Student: A histidine sits at the end of a helix in our target, very-short-patch-repair endonuclease. How does the 66-residue minibinder meet it?

Target: MLSKKLIYQMRSELLSHITDAEIATGNNCARLGYKVIYQQPITTGRKLYFADIYLPDIKTIVECDGGYHFTAKQRRKDGNRSAGIWRLGYHVVRLSNHDARDINKVKAKIDMILRKARGRR

Starting binder: NEEEEIEQALKHEFKVVSLQLREAKKKVAEKKNISDEETKKAAKAAVDELQKKFQEIKEKLMEFMQ

Tutor: Every structure and outcome here is computed, and none is measured. That histidine, His17, is surrounded by binder Ser18, Leu21 and Lys25 from the first helix and Gln51 and Phe54 from the second. Binder Phe14 covers target Met10, Glu13 and Leu14, while the binder's far end reaches a target strand.

Student: What does binder Glu63 to Asp do?

Tutor: Glu63, on the second helix, rests against target Lys77. Predicted binding is essentially unchanged, so the starting design remains our baseline, the best so far. Asp forms salt bridges with target Lys77 and Arg81, perhaps offset by losses elsewhere, including binder Lys58's bridge to target Asp52.

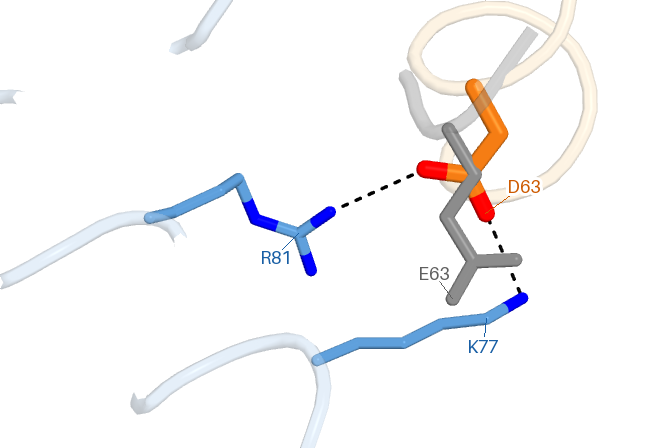
Glu63 to Asp near target Lys77 and Arg81, with the old side chain gray, the new orange and target residues blue. Each close-up shows one of several predicted models, with close polar atoms joined by dashes; the text counts only contacts that most of the models share.

Student: And Gln55 to Asp, on the same helix?

Tutor: Gln55 has no lasting target contact. The substitution is predicted to boost binding, and this mutant becomes the baseline. Asp finds no partner either, and some contacts elsewhere disappear, so the contacts leave the gain unexplained.

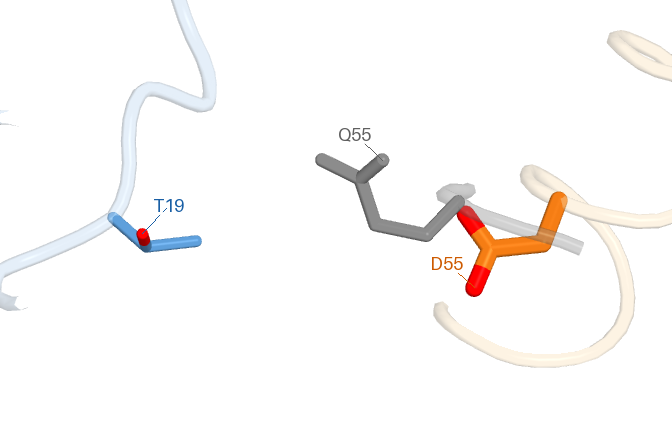
Gln55 to Asp, with target Thr19.

Student: What about Gln51 to Arg with Phe64 to Met?

Tutor: Neither second-helix residue steadily touches the target in this baseline. Together the substitutions are predicted to stabilize the complex, and both are kept. Arg51 hydrogen-bonds to the backbone of target His17, while Met64 remains unengaged. That bond may help, but neither substitution is tested alone.

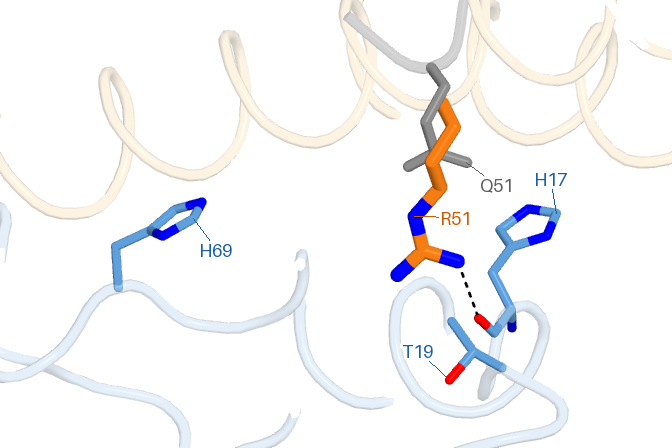
Gln51 to Arg, with target His17, Thr19 and His69.

Student: How does Met62 to Ser fare?

Tutor: Met62, late in the second helix, lies against Tyr49 and Phe50 of the target strand. Serine is predicted to diminish binding, so Met stays. Ser62 meets target Leu48 instead, with a hydrogen bond between backbones. In this baseline, that apparently fails to repay the lost aromatic packing.

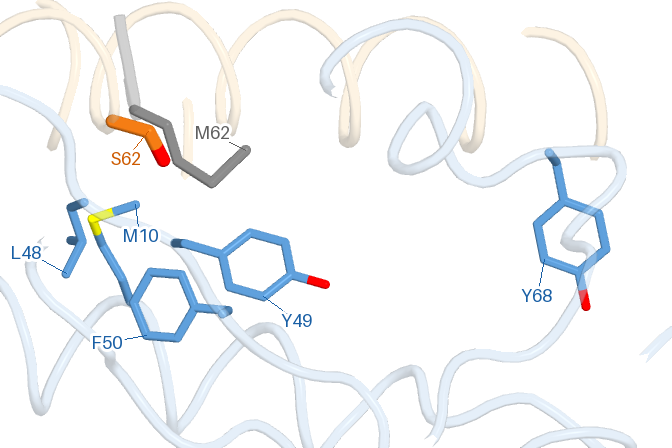
Met62 to Ser, with target Leu48, Tyr49 and Phe50.

Student: Suppose we combine Glu5 to Lys, Lys11 to Met and Met65 to Gln?

Tutor: On the first helix, Glu5 has no regular partner and Lys11 touches target Leu6. Near the binder's end, Met65 contacts target Leu2, Leu6, Ile7 and Leu48. This mutant is predicted to boost binding greatly and becomes the baseline.

Lys5 stays free, while Met11 spreads across target Leu6, Gln9 and Met10. Gln65 hydrogen-bonds to the backbone of target Met1 and Leu2 and fits against Arg46, Lys47 and Leu48. Methionine plausibly suits the greasy helix face, and glutamine the exposed backbone, though their contributions cannot be separated.

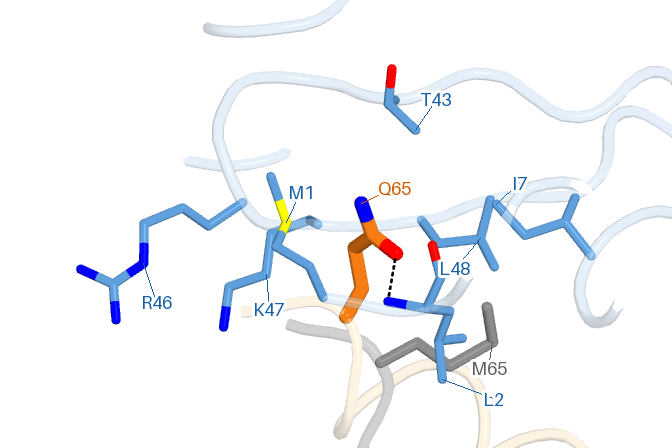
Met65 to Gln, with target Met1, Leu2, Arg46, Lys47 and Leu48.

Student: What does Glu63 to Asp do in this setting?

Tutor: Glu63 now only grazes target Lys77. Predicted stability hardly moves, and the baseline stands. Asp makes a salt bridge with that lysine, probably worth little because water competes for surface charges.

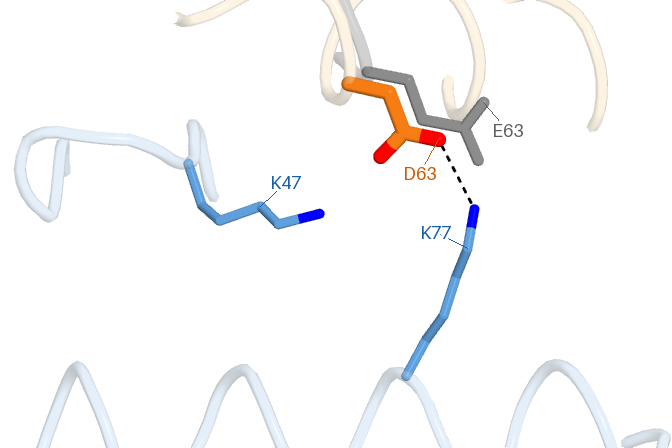
Glu63 to Asp, with target Lys47 and Lys77.

Student: And Lys53 to Gln, Lys58 to Val and Met62 to Ser together?

Tutor: Along the second helix, Lys53 has no steady partner, Lys58 leans on target Leu14, and Met62 now contacts target Leu48 and Phe50. The combination is predicted to destabilize the complex severely and is dropped. The binder sits differently, with Val58 against target Met10 and Leu48, and Ser62 just brushing Met1 and Leu2. Losing the original packing may cause the rearrangement.

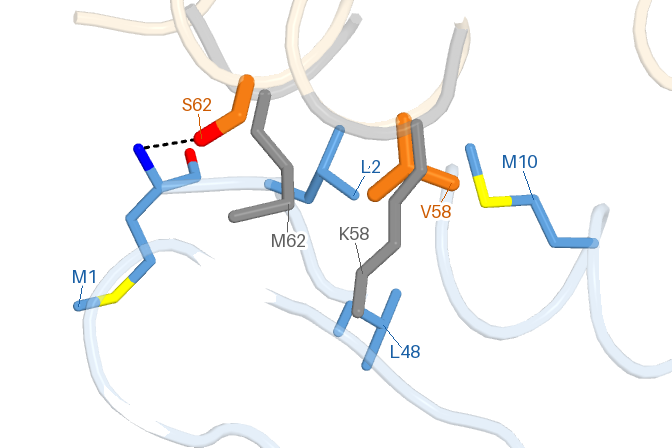
Met62 to Ser and Lys58 to Val near target Met1, Leu2, Met10 and Leu48, with the old binder overlaid on the new pose.

Student: What about just Lys58 to Val and Met62 to Ser?

Tutor: The same contacts with target Leu14, Leu48 and Phe50 are at stake. This pair is predicted to diminish binding sharply, so the damage does not require changing Lys53. Val58 again moves to target Met10 and Leu48, Ser62 makes only glancing contacts, and the shifted binder loses Ser18's backbone hydrogen bond to target His17.

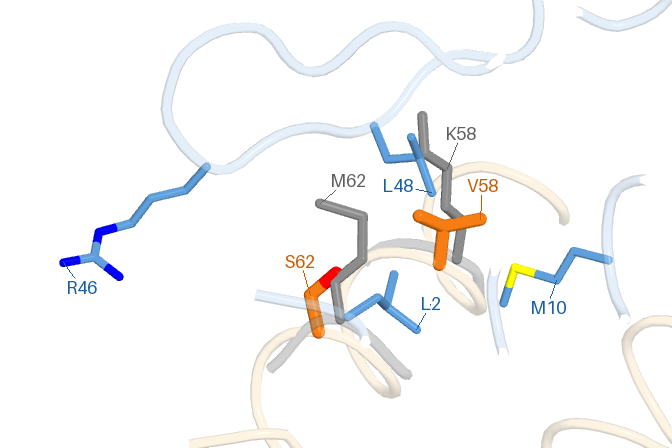
Met62 to Ser and Lys58 to Val near target Leu2, Met10, Arg46 and Leu48, with the old binder overlaid on the new pose.

Student: How about Val16 to Ser, Lys58 to Val and Glu63 to Asp?

Tutor: Val16, on the first helix, lacks a steady contact, Lys58 touches target Leu14, and Glu63 skims target Lys77. The mutant is predicted to destabilize the complex and is set aside. Asp63 pairs with target Arg46, but the binder shifts, placing Val58 on target Leu48. The recurring valine is the likeliest cause.

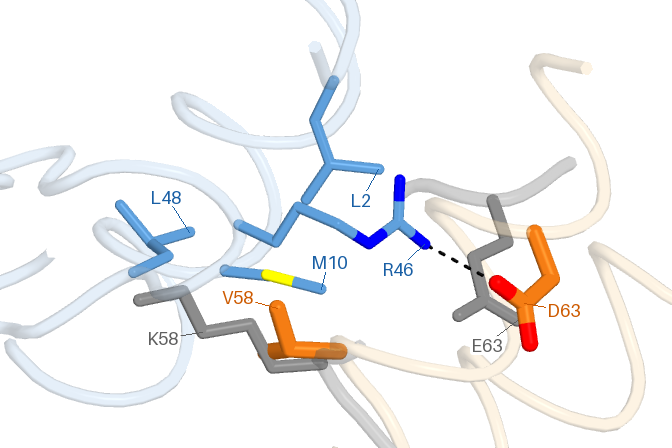
Lys58 to Val and Glu63 to Asp near target Leu2, Met10, Arg46 and Leu48, with the old binder overlaid on the new pose.

Student: And Glu49 to Ser with Met62 to Ser?

Tutor: Glu49, on the second helix, has no regular partner, while Met62 lies on target Leu48 and Phe50. Binding is predicted to stay level, so neither substitution is kept. Ser62 bonds to Leu48 backbone to backbone, and binder Gln65 reaches target Thr43, possibly compensating for the lost Phe50 contact.

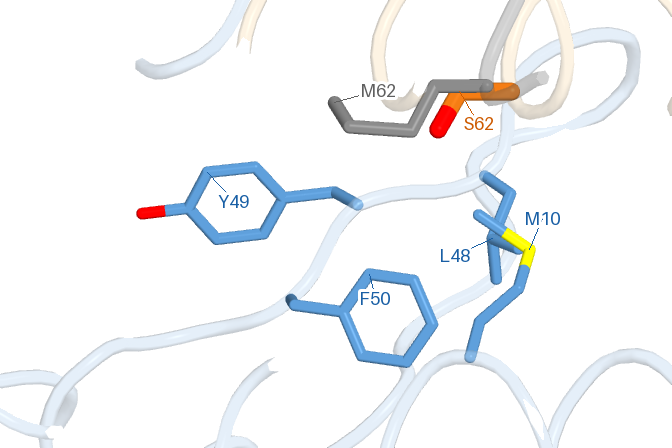
Met62 to Ser, with target Met10, Leu48, Tyr49 and Phe50.

Student: What does Lys58 to Val do alone?

Tutor: Replacing the lysine that rests on target Leu14 is predicted to diminish binding greatly. Valine settles on target Leu48, the binder shifts, and its Ser18 loses a hydrogen bond to target Glu13. Lysine, which stays, probably provides a reach that short, branched valine cannot.

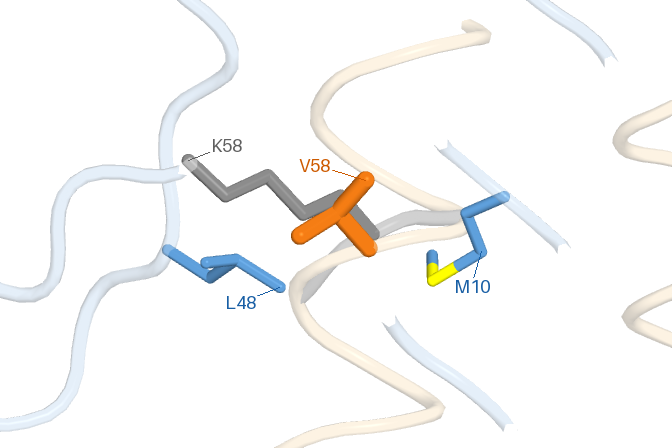
Lys58 to Val near target Met10 and Leu48, with the old binder overlaid on the new pose.

Student: What happens with Phe14 to His, Leu61 to Glu and Gln65 to Pro?

Tutor: Phe14 covers target Met10 and Glu13, Leu61 also meets Met10, and Gln65 links the target's first residues with its strand. These substitutions are predicted to destabilize the complex greatly, and none is kept. His14 and Glu61 retain their neighbors, but Pro65 loses hold entirely. Proline lacks a backbone hydrogen-bond donor, and polar groups may suit Met10 poorly, so the cause could be shared.

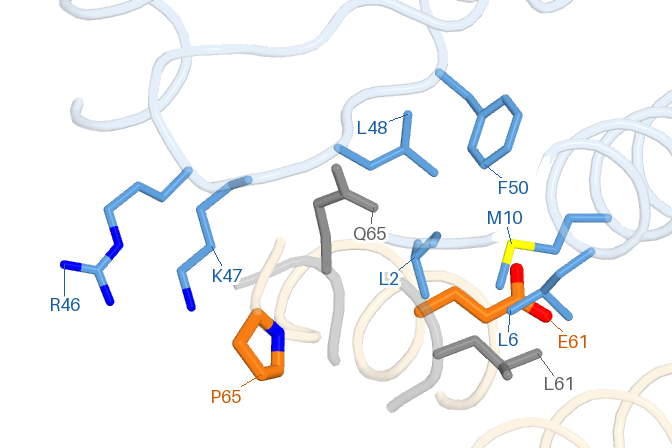
Gln65 to Pro and Leu61 to Glu, with target Leu2, Met10, Arg46, Lys47 and Leu48.

Student: And Met62 to Ser alone on this baseline?

Tutor: Met62 starts against target Leu48 and Phe50. This time predicted binding is about the same, and the baseline holds. Ser62 hydrogen-bonds to Leu48's backbone, and binder Gln65 adds target Thr43. The earlier baseline lacked Gln65, which may explain why serine was costly there.

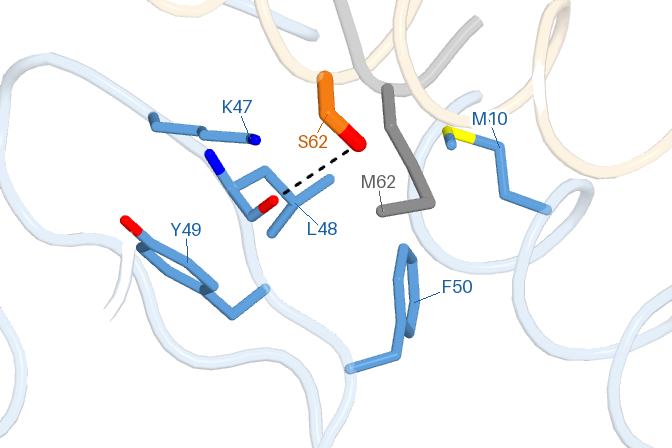
Met62 to Ser, with target Lys47, Leu48, Tyr49 and Phe50.

Student: What if Ile34 to Gly accompanies Met62 to Ser?

Tutor: Ile34, in the binder's connecting loop, has no steady contact, and Met62 has its Leu48 and Phe50 partners. No real change in stability is predicted, so the baseline stays. Ser62 again bonds to target Leu48, and a new salt bridge from binder Glu59 to target Lys47 seems to add little.

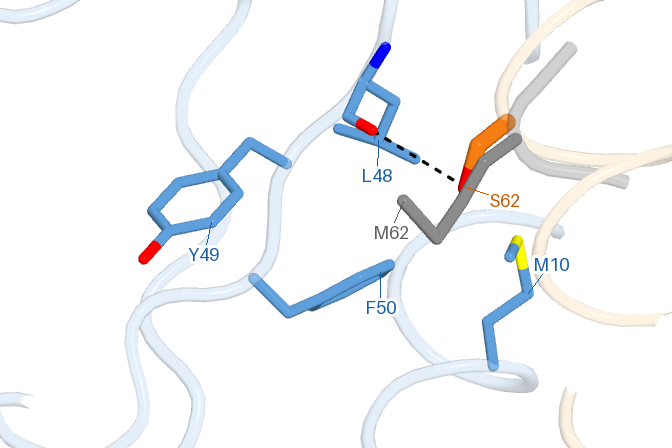
Met62 to Ser, with target Met10, Leu48, Tyr49 and Phe50.

Student: How about Lys52 to Met?

Tutor: Lys52, on the second helix, does not consistently reach the target. The substitution is predicted to leave binding much as it is and is not adopted. Methionine also finds no partner, which presumably explains the indifference.

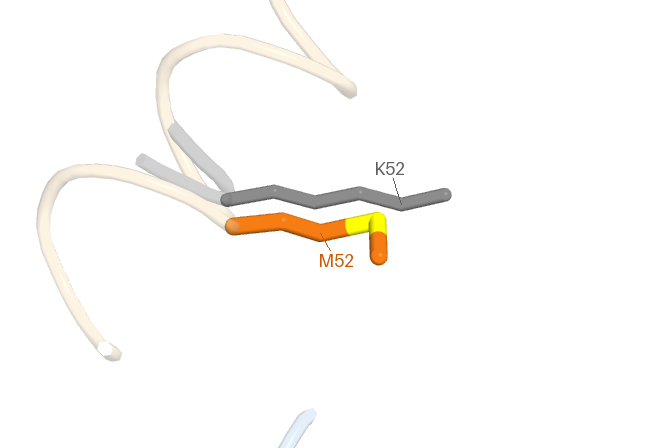
Lys52 to Met, with no target residue close enough to draw.

Student: And Ser18 to Asn?

Tutor: Ser18, on the first helix, hydrogen-bonds to target Glu13 and His17. Asparagine is predicted to diminish binding sharply. It keeps Glu13 but loses His17, and the binder shifts, pulling Lys58 off target Leu14. The space probably favors the smaller side chain.

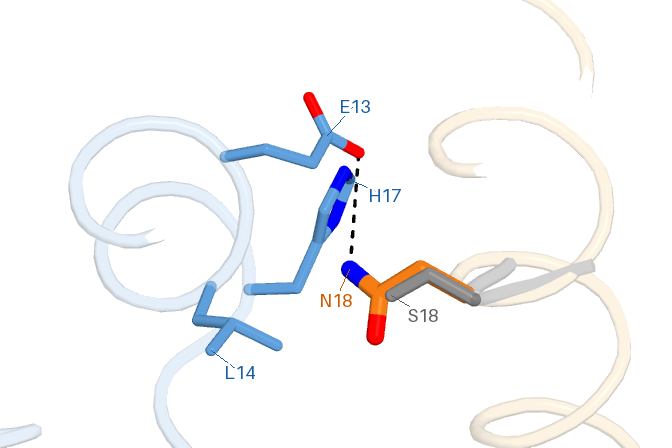
Ser18 to Asn near target Glu13, Leu14 and His17, with the old binder overlaid on the new pose.

Student: Which design comes out best overall?

Tutor: The one carrying Glu5 to Lys, Lys11 to Met, Gln51 to Arg, Gln55 to Asp, Phe64 to Met and Met65 to Gln. That set is predicted to boost binding greatly over the start.

Final binder: NEEEKIEQALMHEFKVVSLQLREAKKKVAEKKNISDEETKKAAKAAVDELRKKFDEIKEKLMEMQQ

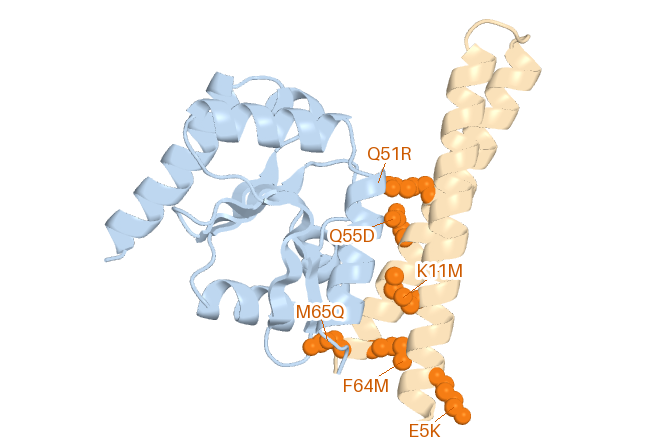
The final complex, with the target pale blue, the binder pale orange and substituted side chains as orange spheres.

Student: So what does this target want from a binder?

Tutor: The predictions favor a small, polar Ser18 between target Glu13 and His17, and a long side chain, Lys58, reaching target Leu14. The favored design covers the target helix with hydrophobic Met11, Phe14, Phe54 and Leu61, and engages target backbone through Arg51 and Gln65, though none of these is tested alone. Asp55 is favored for unclear reasons, and position 62 tolerates serine only in the later baseline. Extra surface salt bridges bring little predicted benefit. The predictions argue against valine at 58, asparagine at 18, and combining proline at 65 with polar residues around target Met10.